# A nanobody on the helical face of valine–tRNA ligase

## The surface the binder covers

The binder covers a helical surface with two characters. Part of it is greasy, built from leucine, methionine and alanine. The rest is polar, with lysines, glutamines and a glutamate that can meet charged or hydrogen-bonding partners. It belongs to valine–tRNA ligase from Acinetobacter populi, the enzyme that loads valine onto its tRNA; the stretch used here may be a single domain.

The binder is a nanobody, numbered sequentially along its chain. Structures and binding changes alike are computed predictions, not laboratory measurements.

Target sequence: MRTNSISIRLIPKAELGRLQKDLNKIQKQHDQITTKLSNEGFVAKAPAAVVEGKKAKLAEFADQLAKIKANMEQIAAL

Starting binder sequence: EVQLVESGGGLVQAGGSLRLSCVASGITVSSAFLAWYRQPPGNERDWVATIFGRVTIYADSVKGRFTVSRDNAKNTLYLQMNSLEPEDTATYYCWDDRNLIWGQGTLVTVSS

A model of the two together, with the target as the first chain:
Amino acid sequence: MRTNSISIRLIPKAELGRLQKDLNKIQKQHDQITTKLSNEGFVAKAPAAVVEGKKAKLAEFADQLAKIKANMEQIAAL
Amino acid sequence: EVQLVESGGGLVQAGGSLRLSCVASGITVSSAFLAWYRQPPGNERDWVATIFGRVTIYADSVKGRFTVSRDNAKNTLYLQMNSLEPEDTATYYCWDDRNLIWGQGTLVTVSS
């Protein structure tokens, strides 16, 4: 006897939508830091450690964006 | 160097249509992870739509009215905006998620 199994499909559009919301949040945080670091007055006046700390956060957010995007690409390929 | 240049903005009456263009250089649009964002006057940038591979995703506020497309020969991303409303008034930006680059923006004004 052959078993007819119809898997309950995950809704890829809903999951892509959720991931897009996460991406939007992290993109906003990244943009805020980019804007701050492009301000020559801030960069000239702030202690070097503060500027380097913001650059480190920028790299961390860029990594988070890359991970979310990779997950979205994997889901789209299913 | 990656560059994105938006164009096609302007003044349009409510109910009208516009098509925005984003000409890319330094990347291949057909394989890129791209998005449209918009910034209403005095507000933060809001996500509008995303395209990558064969996938397009739209914000609820623009579904059924806006369509993203590509012309790979021209390395250009498009945003077709139909049934425009005054609430669509904003500067529209093209965004490359892989390189984290914004274009300069193009202003769309929708009058009553």

In the starting model, the binder's Phe33 (CDR1) sits among the target's Leu23, Lys69, Met72 and Glu73. In CDR2, Phe52 covers Met72, Glu73 and Ala76, Val55 meets Leu16, and Thr50 hydrogen-bonds to Gln20. In CDR3, Trp95 lies on Gln27, Asp97 on Lys69 and Leu100 on Ala62, while Arg98 pairs with Glu73 but also sits near Lys69. Framework residues Tyr37 and Trp102 touch Gln27, Trp47 touches Gln20 and Asn24, and Glu44 forms a salt bridge with Lys28.

## The loops around Lys69 and Glu73

What happens if CDR2 and CDR3 each change once, by Ile57Val + Asp97Thr? This design is a much poorer predicted binder, so the starting sequence remains the working design. Ile57 makes only slight contact with Leu16, Gln20 and Met72, while Asp97 rests on Lys69. The variant has no reliable modelled position, so its new contacts can't be read. One plausible cause is that threonine lacks the negative charge that suits Lys69.

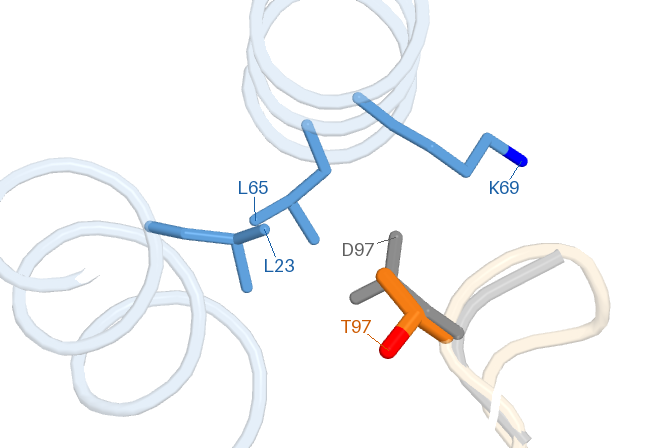
Asp97Thr laid onto the earlier design's pose, with the target's Leu23, Leu65 and Lys69; the old side chain is gray, the new one orange and the target's residues blue. In every panel, a dashed line is a polar contact in that particular model; the text follows the consensus of the predictions, so the two can differ.

Could a flexible, greasy side chain replace the CDR1 ring while CDR3 keeps its positive charge, as in Phe33Met + Arg98Lys? The pair is predicted to impair binding greatly, and neither edit is kept. Phe33 touches four target residues and Arg98 pairs with Glu73; the model places neither replacement dependably. Methionine stays greasy but loses the flat aromatic ring, which may matter here, though the two edits are not separated.

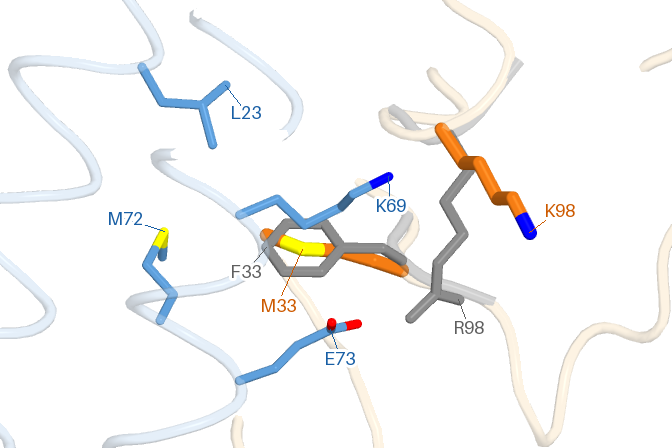
Phe33Met + Arg98Lys laid onto the earlier design's pose, with the target's Leu23, Lys69, Met72 and Glu73.

How does the site respond to three edits at once, Phe52Ile + Val55His + Asp97Thr? Predicted binding weakens sharply, and the working design is unchanged. Before the edits, Phe52 covers Met72, Glu73 and Ala76, Val55 meets Leu16, and Asp97 lies on Lys69. No trustworthy pose shows what follows. Histidine is more polar than valine and probably suits greasy Leu16 less well, but any of the three could contribute.

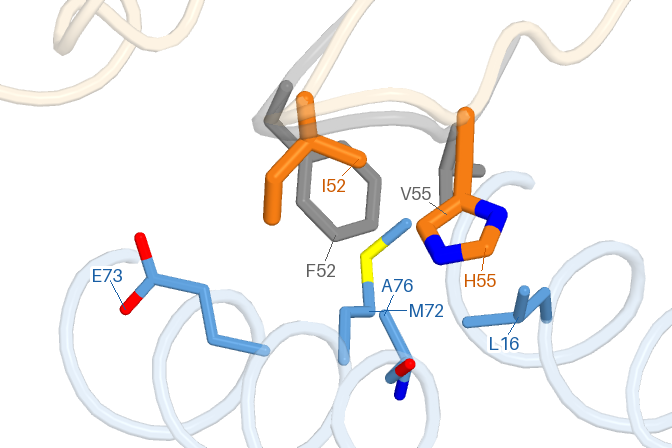
Phe52Ile and Val55His laid onto the earlier design's pose, with the target's Leu16, Met72, Glu73 and Ala76.

Would more aromatic surface help, through Phe52Trp in CDR2 + Arg98Tyr in CDR3? This design is a far poorer predicted binder and is set aside. Phe52 already covers Met72, Glu73 and Ala76, and Arg98 pairs with Glu73. The variant's placement is too uncertain to say what the new rings touch. Tryptophan's extra bulk may be hard to accommodate at position 52, but the tyrosine is not ruled out as the cause.

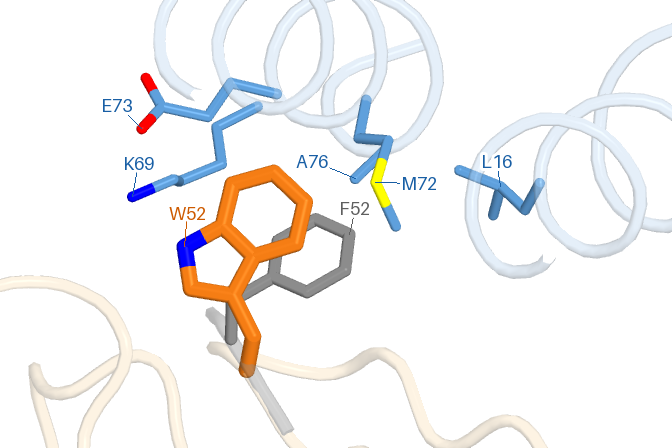
Phe52Trp, with the target's Leu16, Lys69, Met72, Glu73 and Ala76.

Can both phenylalanines give way together, in Phe33His + Phe52Leu? The change is predicted to weaken binding by a large margin, so both phenylalanines stay. They share Met72 and Glu73, with Phe33 also reaching Leu23 and Lys69, and Phe52 reaching Ala76. No new contacts can be assigned with confidence. Histidine keeps a ring, but a more polar one, which probably fits less well beside Leu23 and Met72.

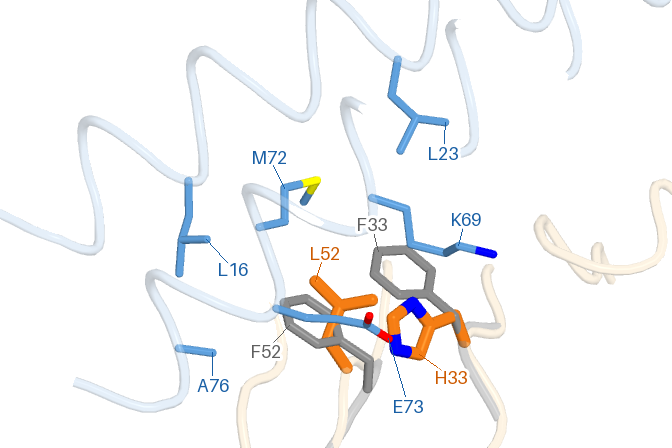
Phe33His + Phe52Leu laid onto the earlier design's pose, with the target's Leu16, Leu23, Lys69, Met72, Glu73 and Ala76.

What if CDR1 and CDR3 gain polar rings, by Phe33Tyr + Asp97Tyr + Leu100His? This is a poorer predicted binder, though the drop is less severe than a large one, and nothing carries forward. The original residues meet the Leu23–Glu73 patch, Lys69 and Ala62 respectively, but the variant's own pose is unclear. Tyrosine at 97 removes the negative charge beside Lys69, a possible reason that the other two edits leave unproven.

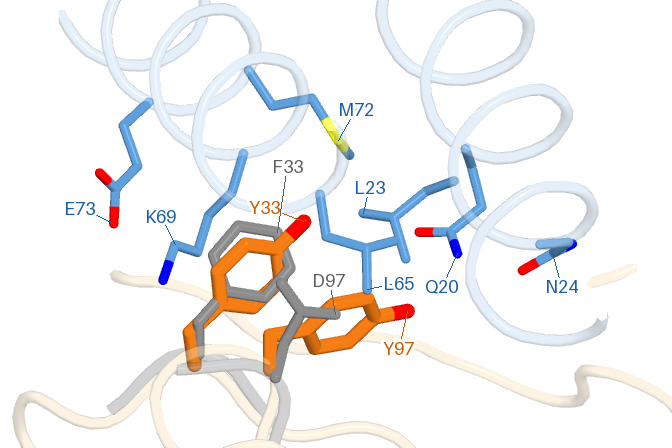
Phe33Tyr and Asp97Tyr laid onto the earlier design's pose, with the target's Gln20, Leu23, Asn24, Leu65, Lys69, Met72 and Glu73.

## CDR3 and the lysines

Now CDR3 changes twice: what do Trp95Asn + Arg98Lys do? They are predicted to strengthen binding greatly, and both enter the working design. At the edited positions, contact actually shrinks. Trp95 leaves Gln27 and Asn95 only grazes Lys69, while Arg98 gives up its Glu73 salt bridge and Lys98 has no lasting contact. Elsewhere, the backbone of the binder's Arg45 hydrogen-bonds to Lys28, and Asp46 forms a salt bridge with that same lysine. These polar gains may account for part of the improvement, even though Asp97 now also sits near like-charged Glu73.

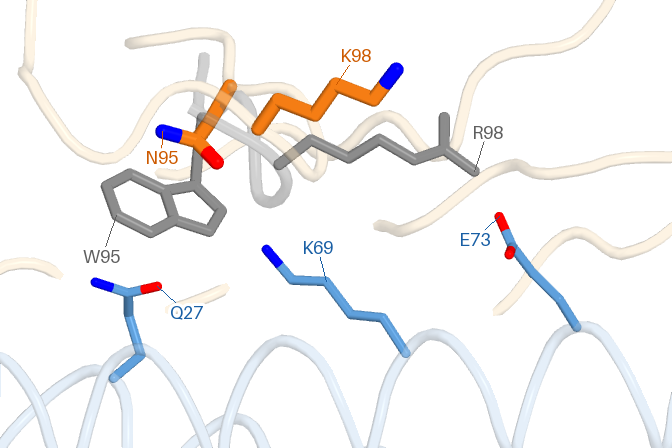
Trp95Asn + Arg98Lys, with the target's Gln27, Lys69 and Glu73.

With those edits in place, does Phe33Tyr + Thr50Asp + Ile57Val suit the surface? It is predicted to impair binding severely, so all three original residues remain. Phe33 holds its four-residue patch, Thr50 hydrogen-bonds to Gln20, and Ile57 now rests on Leu16. The variant's arrangement can't be trusted. Aspartate brings a full charge to a spot where a small neutral residue meets a neutral glutamine, a possible but unisolated problem.

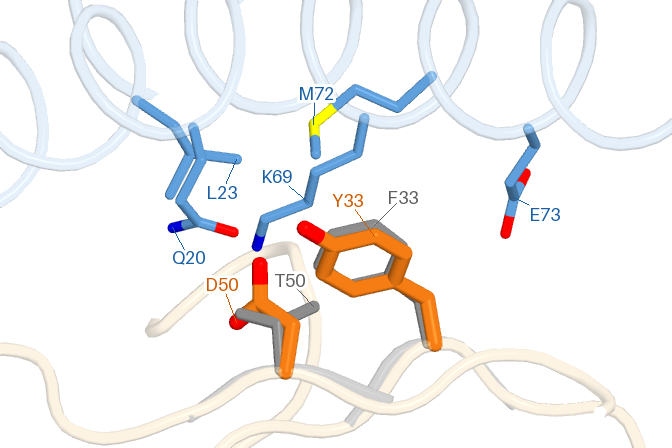
Phe33Tyr + Thr50Asp laid onto the earlier design's pose, with the target's Gln20, Leu23, Lys69, Met72 and Glu73.

## CDR2 along the greasy strip

Can smaller residues do the work in Phe52Ile + Val55Ser + Asp97Thr? The prediction is much weaker binding, and the working design stands. Here the new contacts are visible. Ile52 keeps Met72, Glu73 and Ala76 and adds Leu16, but Ser55 only grazes Leu16. Thr97 meets Lys69 through a backbone hydrogen bond. The binder also shifts, losing Phe33's contact with Leu23, Tyr37's with Gln27 and Glu44's hydrogen bond to Gln32. Serine, small and polar, is probably a weak partner for Leu16.

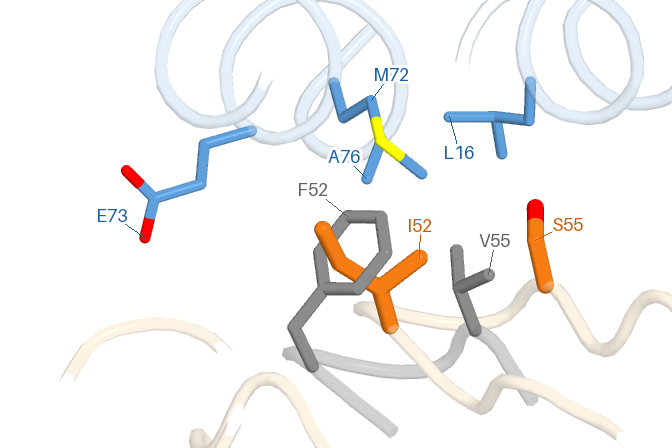
Phe52Ile and Val55Ser, with the target's Leu16, Met72, Glu73 and Ala76.

How about a small greasy residue beside a long charged one, Phe52Val + Gly53Arg? This design is a far poorer predicted binder, and neither edit is retained. Val52 now touches Thr34, Leu37 and Ser38 instead of Met72, Glu73 and Ala76. Arg53, replacing a glycine without steady contact, lies on Ser38. As the binder moves, Phe33 loses Leu23 and Glu73, and Tyr37 loses Gln27. Losing those established contacts likely costs more than the new ones return; which edit drives the move is unknown.

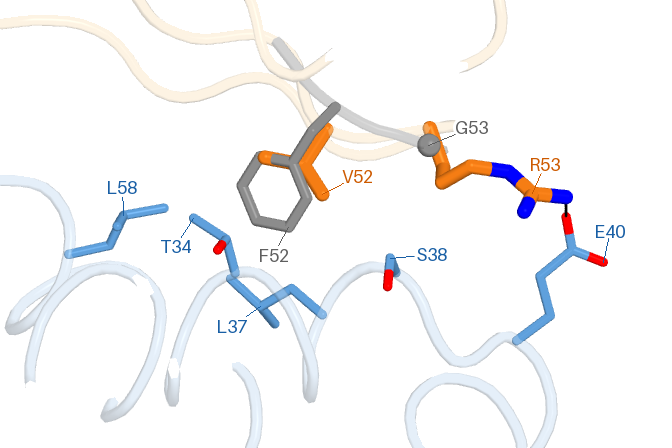
Phe52Val + Gly53Arg, with the old binder laid onto the new pose and the target's Thr34, Leu37, Ser38, Glu40 and Leu58.

Does moving the arginine one place along the loop, Gly53Arg + Arg54Gly, work any better? It is predicted to weaken binding plainly, so Gly53 and Arg54 remain. Arg53 gains contact with Glu73, Ala76 and Ala77, whereas position 54 has no steady contact before or after. The backbone hydrogen bond from Arg45 to Lys28 disappears. That loss may contribute, but the contacts don't fully explain why the new ones fail to compensate.

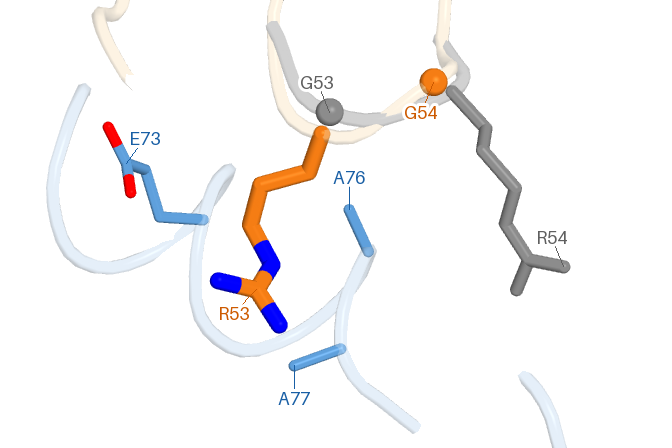
Gly53Arg + Arg54Gly, with the target's Glu73, Ala76 and Ala77.

## Back to the aromatic patch

What do two tyrosines do in the current setting, Phe33Tyr + Asp97Tyr? They are predicted to impair binding greatly, and the working design keeps Phe33 and Asp97. The phenylalanine touches Leu23, Lys69, Met72 and Glu73; the aspartate lies on Lys69 and close to Glu73. The model does not settle on a believable pose for the variant. Tyrosine's hydroxyl adds polarity near Leu23 and Met72, which may be unwelcome, although the lost charge at 97 could matter too.

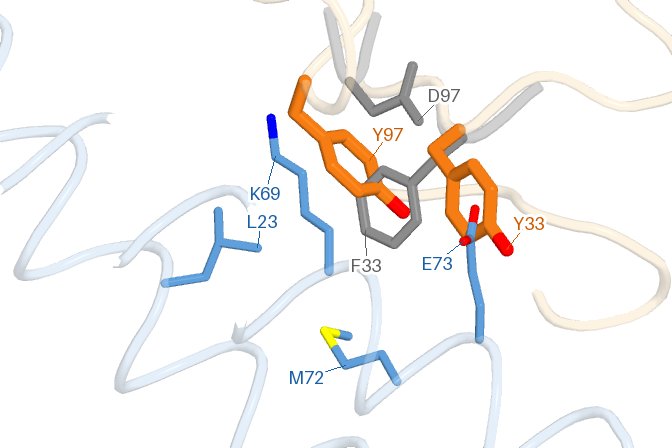
Phe33Tyr + Asp97Tyr laid onto the earlier design's pose, with the target's Leu23, Lys69, Met72 and Glu73.

Suppose CDR3 regains its tryptophan while CDR2 changes, in Phe52Ile + Arg54Gly + Asn95Trp: is that an advance? No, it is a poorer predicted binder, by a plain margin, and Asn95 stays. Ile52 keeps its predecessor's contacts and adds Leu16, while Val55, Ile57 and the backbone of Thr56 all gain Lys13. However, Trp95 finds no steady partner. Phe33 loses Leu23, Tyr37 loses Gln27, and Glu44 loses its salt bridge with Lys28. Giving up that pairing of opposite charges may outweigh the gains.

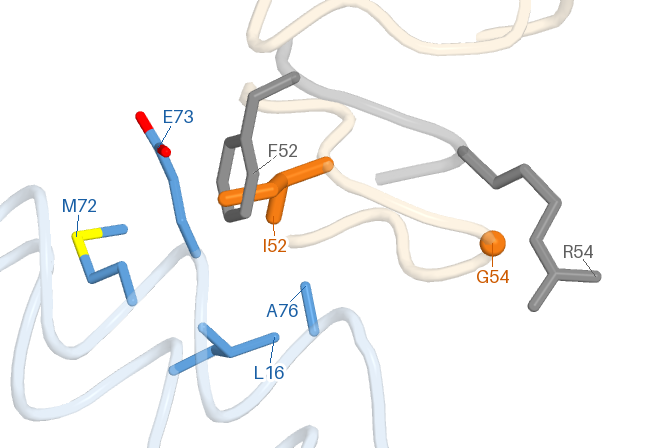
Phe52Ile and Arg54Gly, with the target's Leu16, Met72, Glu73 and Ala76.

Can greasy but non-aromatic side chains hold the site, through Phe33Leu + Val55Ile + Asn95Val? Binding is predicted to weaken greatly, and none of the three is adopted. The binder settles in a different place. Leu33 makes only light contact with His30 and Thr34, Ile55 moves from Leu16 to Leu37, and Val95 touches nothing steadily. Leucine lacks phenylalanine's ring and may anchor the original patch less well, but the edits are not tested apart.

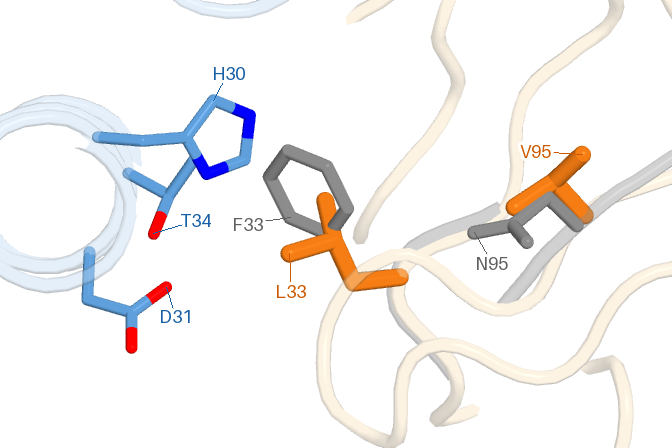
Phe33Leu + Asn95Val, with the old binder laid onto the new pose and the target's His30, Asp31 and Thr34.

## The CDR2 tip and Lys13

What follows when CDR2 takes a smaller residue and an acid while CDR3 is trimmed, as in Phe52Val + Gly53Glu + Leu100Ala? This is a better predicted binder, and all three edits join the working design. Val52 gives up Met72 but keeps Glu73 and Ala76 and adds Leu16. Glu53 reaches Ala76 and Ala77. Val55, Ile57 and the backbone of Thr56 gain Lys13. Against this, Ala100 loses His30, Ala62 and Leu65, and Trp102 loses a hydrogen bond to Asp31. The broader CDR2 contact probably helps, though the Lys13 contacts alone can't be the answer: they also appear in the design with Ile52 and Trp95.

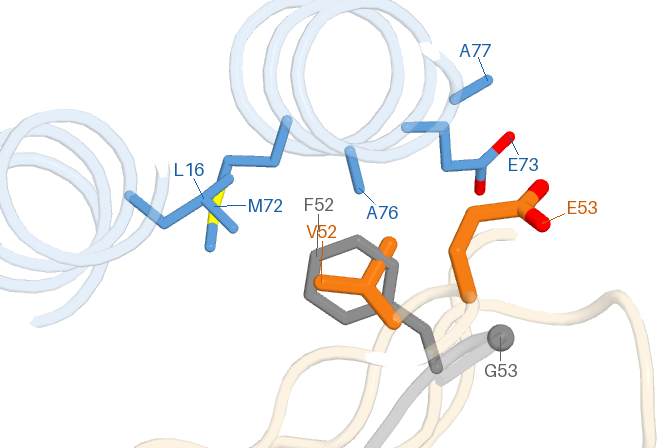
Phe52Val + Gly53Glu, with the target's Leu16, Met72, Glu73, Ala76 and Ala77.

Is the new acid replaceable by a greasy residue, with a longer polar one nearby, in Glu53Leu + Thr56Gln? This pair is predicted to impair binding strongly, so Glu53 and Thr56 stay. Leu53 still covers Ala76 and Ala77, but Gln56 only brushes Lys13, without Thr56's backbone hydrogen bond. The binder shifts, and Val55 loses Lys13, Glu44 loses its hydrogen bond to Gln32, and Arg45 loses its backbone bond to Lys28. Glutamine's greater size may disturb the loop, but the leucine could share the blame.

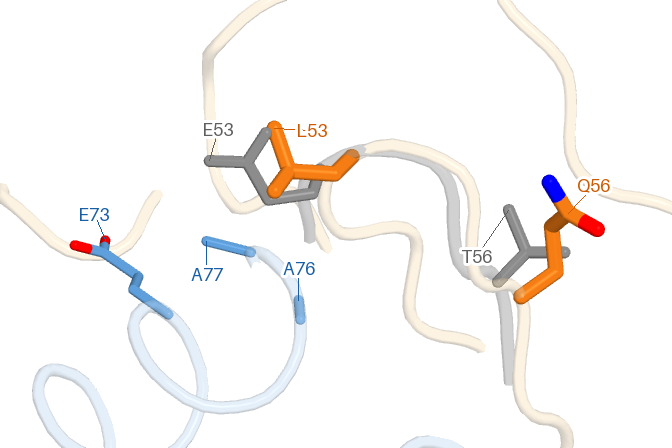
Glu53Leu + Thr56Gln, with the target's Glu73, Ala76 and Ala77.

## The assembled interface

The best design overall is therefore the start plus Phe52Val + Gly53Glu + Trp95Asn + Arg98Lys + Leu100Ala. It is a much better predicted binder than the starting sequence, with a confidently modelled interface.

Final binder sequence: EVQLVESGGGLVQAGGSLRLSCVASGITVSSAFLAWYRQPPGNERDWVATIVERVTIYADSVKGRFTVSRDNAKNTLYLQMNSLEPEDTATYYCNDDKNAIWGQGTLVTVSS

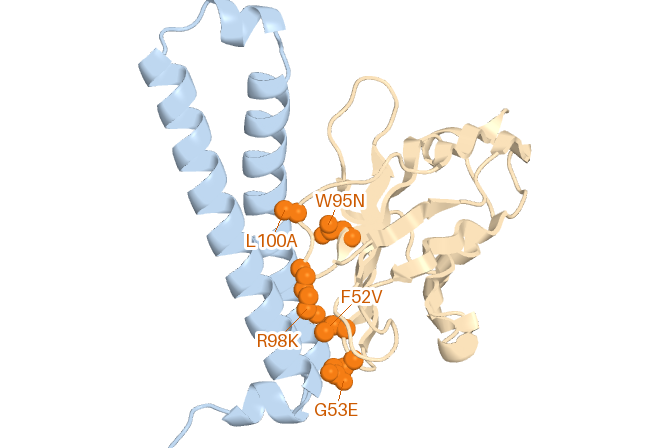
The whole final complex, with the target pale blue, the binder pale orange and the side chains that differ from the start shown as orange spheres.

## What this target wants from a binder

The predictions favor an aromatic, nonpolar anchor at position 33, against Leu23, Lys69, Met72 and Glu73. Methionine, histidine, leucine and tyrosine all appear there in poorer designs, though always with other edits.

In CDR2, they favor compact greasy residues facing Leu16 and Lys13: Val55 and Ile57, with Thr50 bonding to Gln20 and the Thr56 backbone to Lys13. Position 52 depends on its company, since valine appears in both a better and a much poorer design. Glutamate suits position 53 in the final combination; arginine and leucine there accompany poorer predictions.

In CDR3, Asp97 is worth keeping beside Lys69, as designs with threonine or tyrosine fare worse. Asn95, which hydrogen-bonds to Lys69 in the final model, looks preferable to tryptophan or valine. Lys98 and Ala100 are accepted without steady contacts of their own.

The framework matters too. Glu44, Asp46 and the Arg45 backbone hold Lys28, while Tyr37 and Trp102 cover Gln27. The predictions advise against edits that shift the binder off these contacts, and against polar replacements at positions 33 and 55. Because every design here combines edits, these remain leanings rather than proven rules for single positions.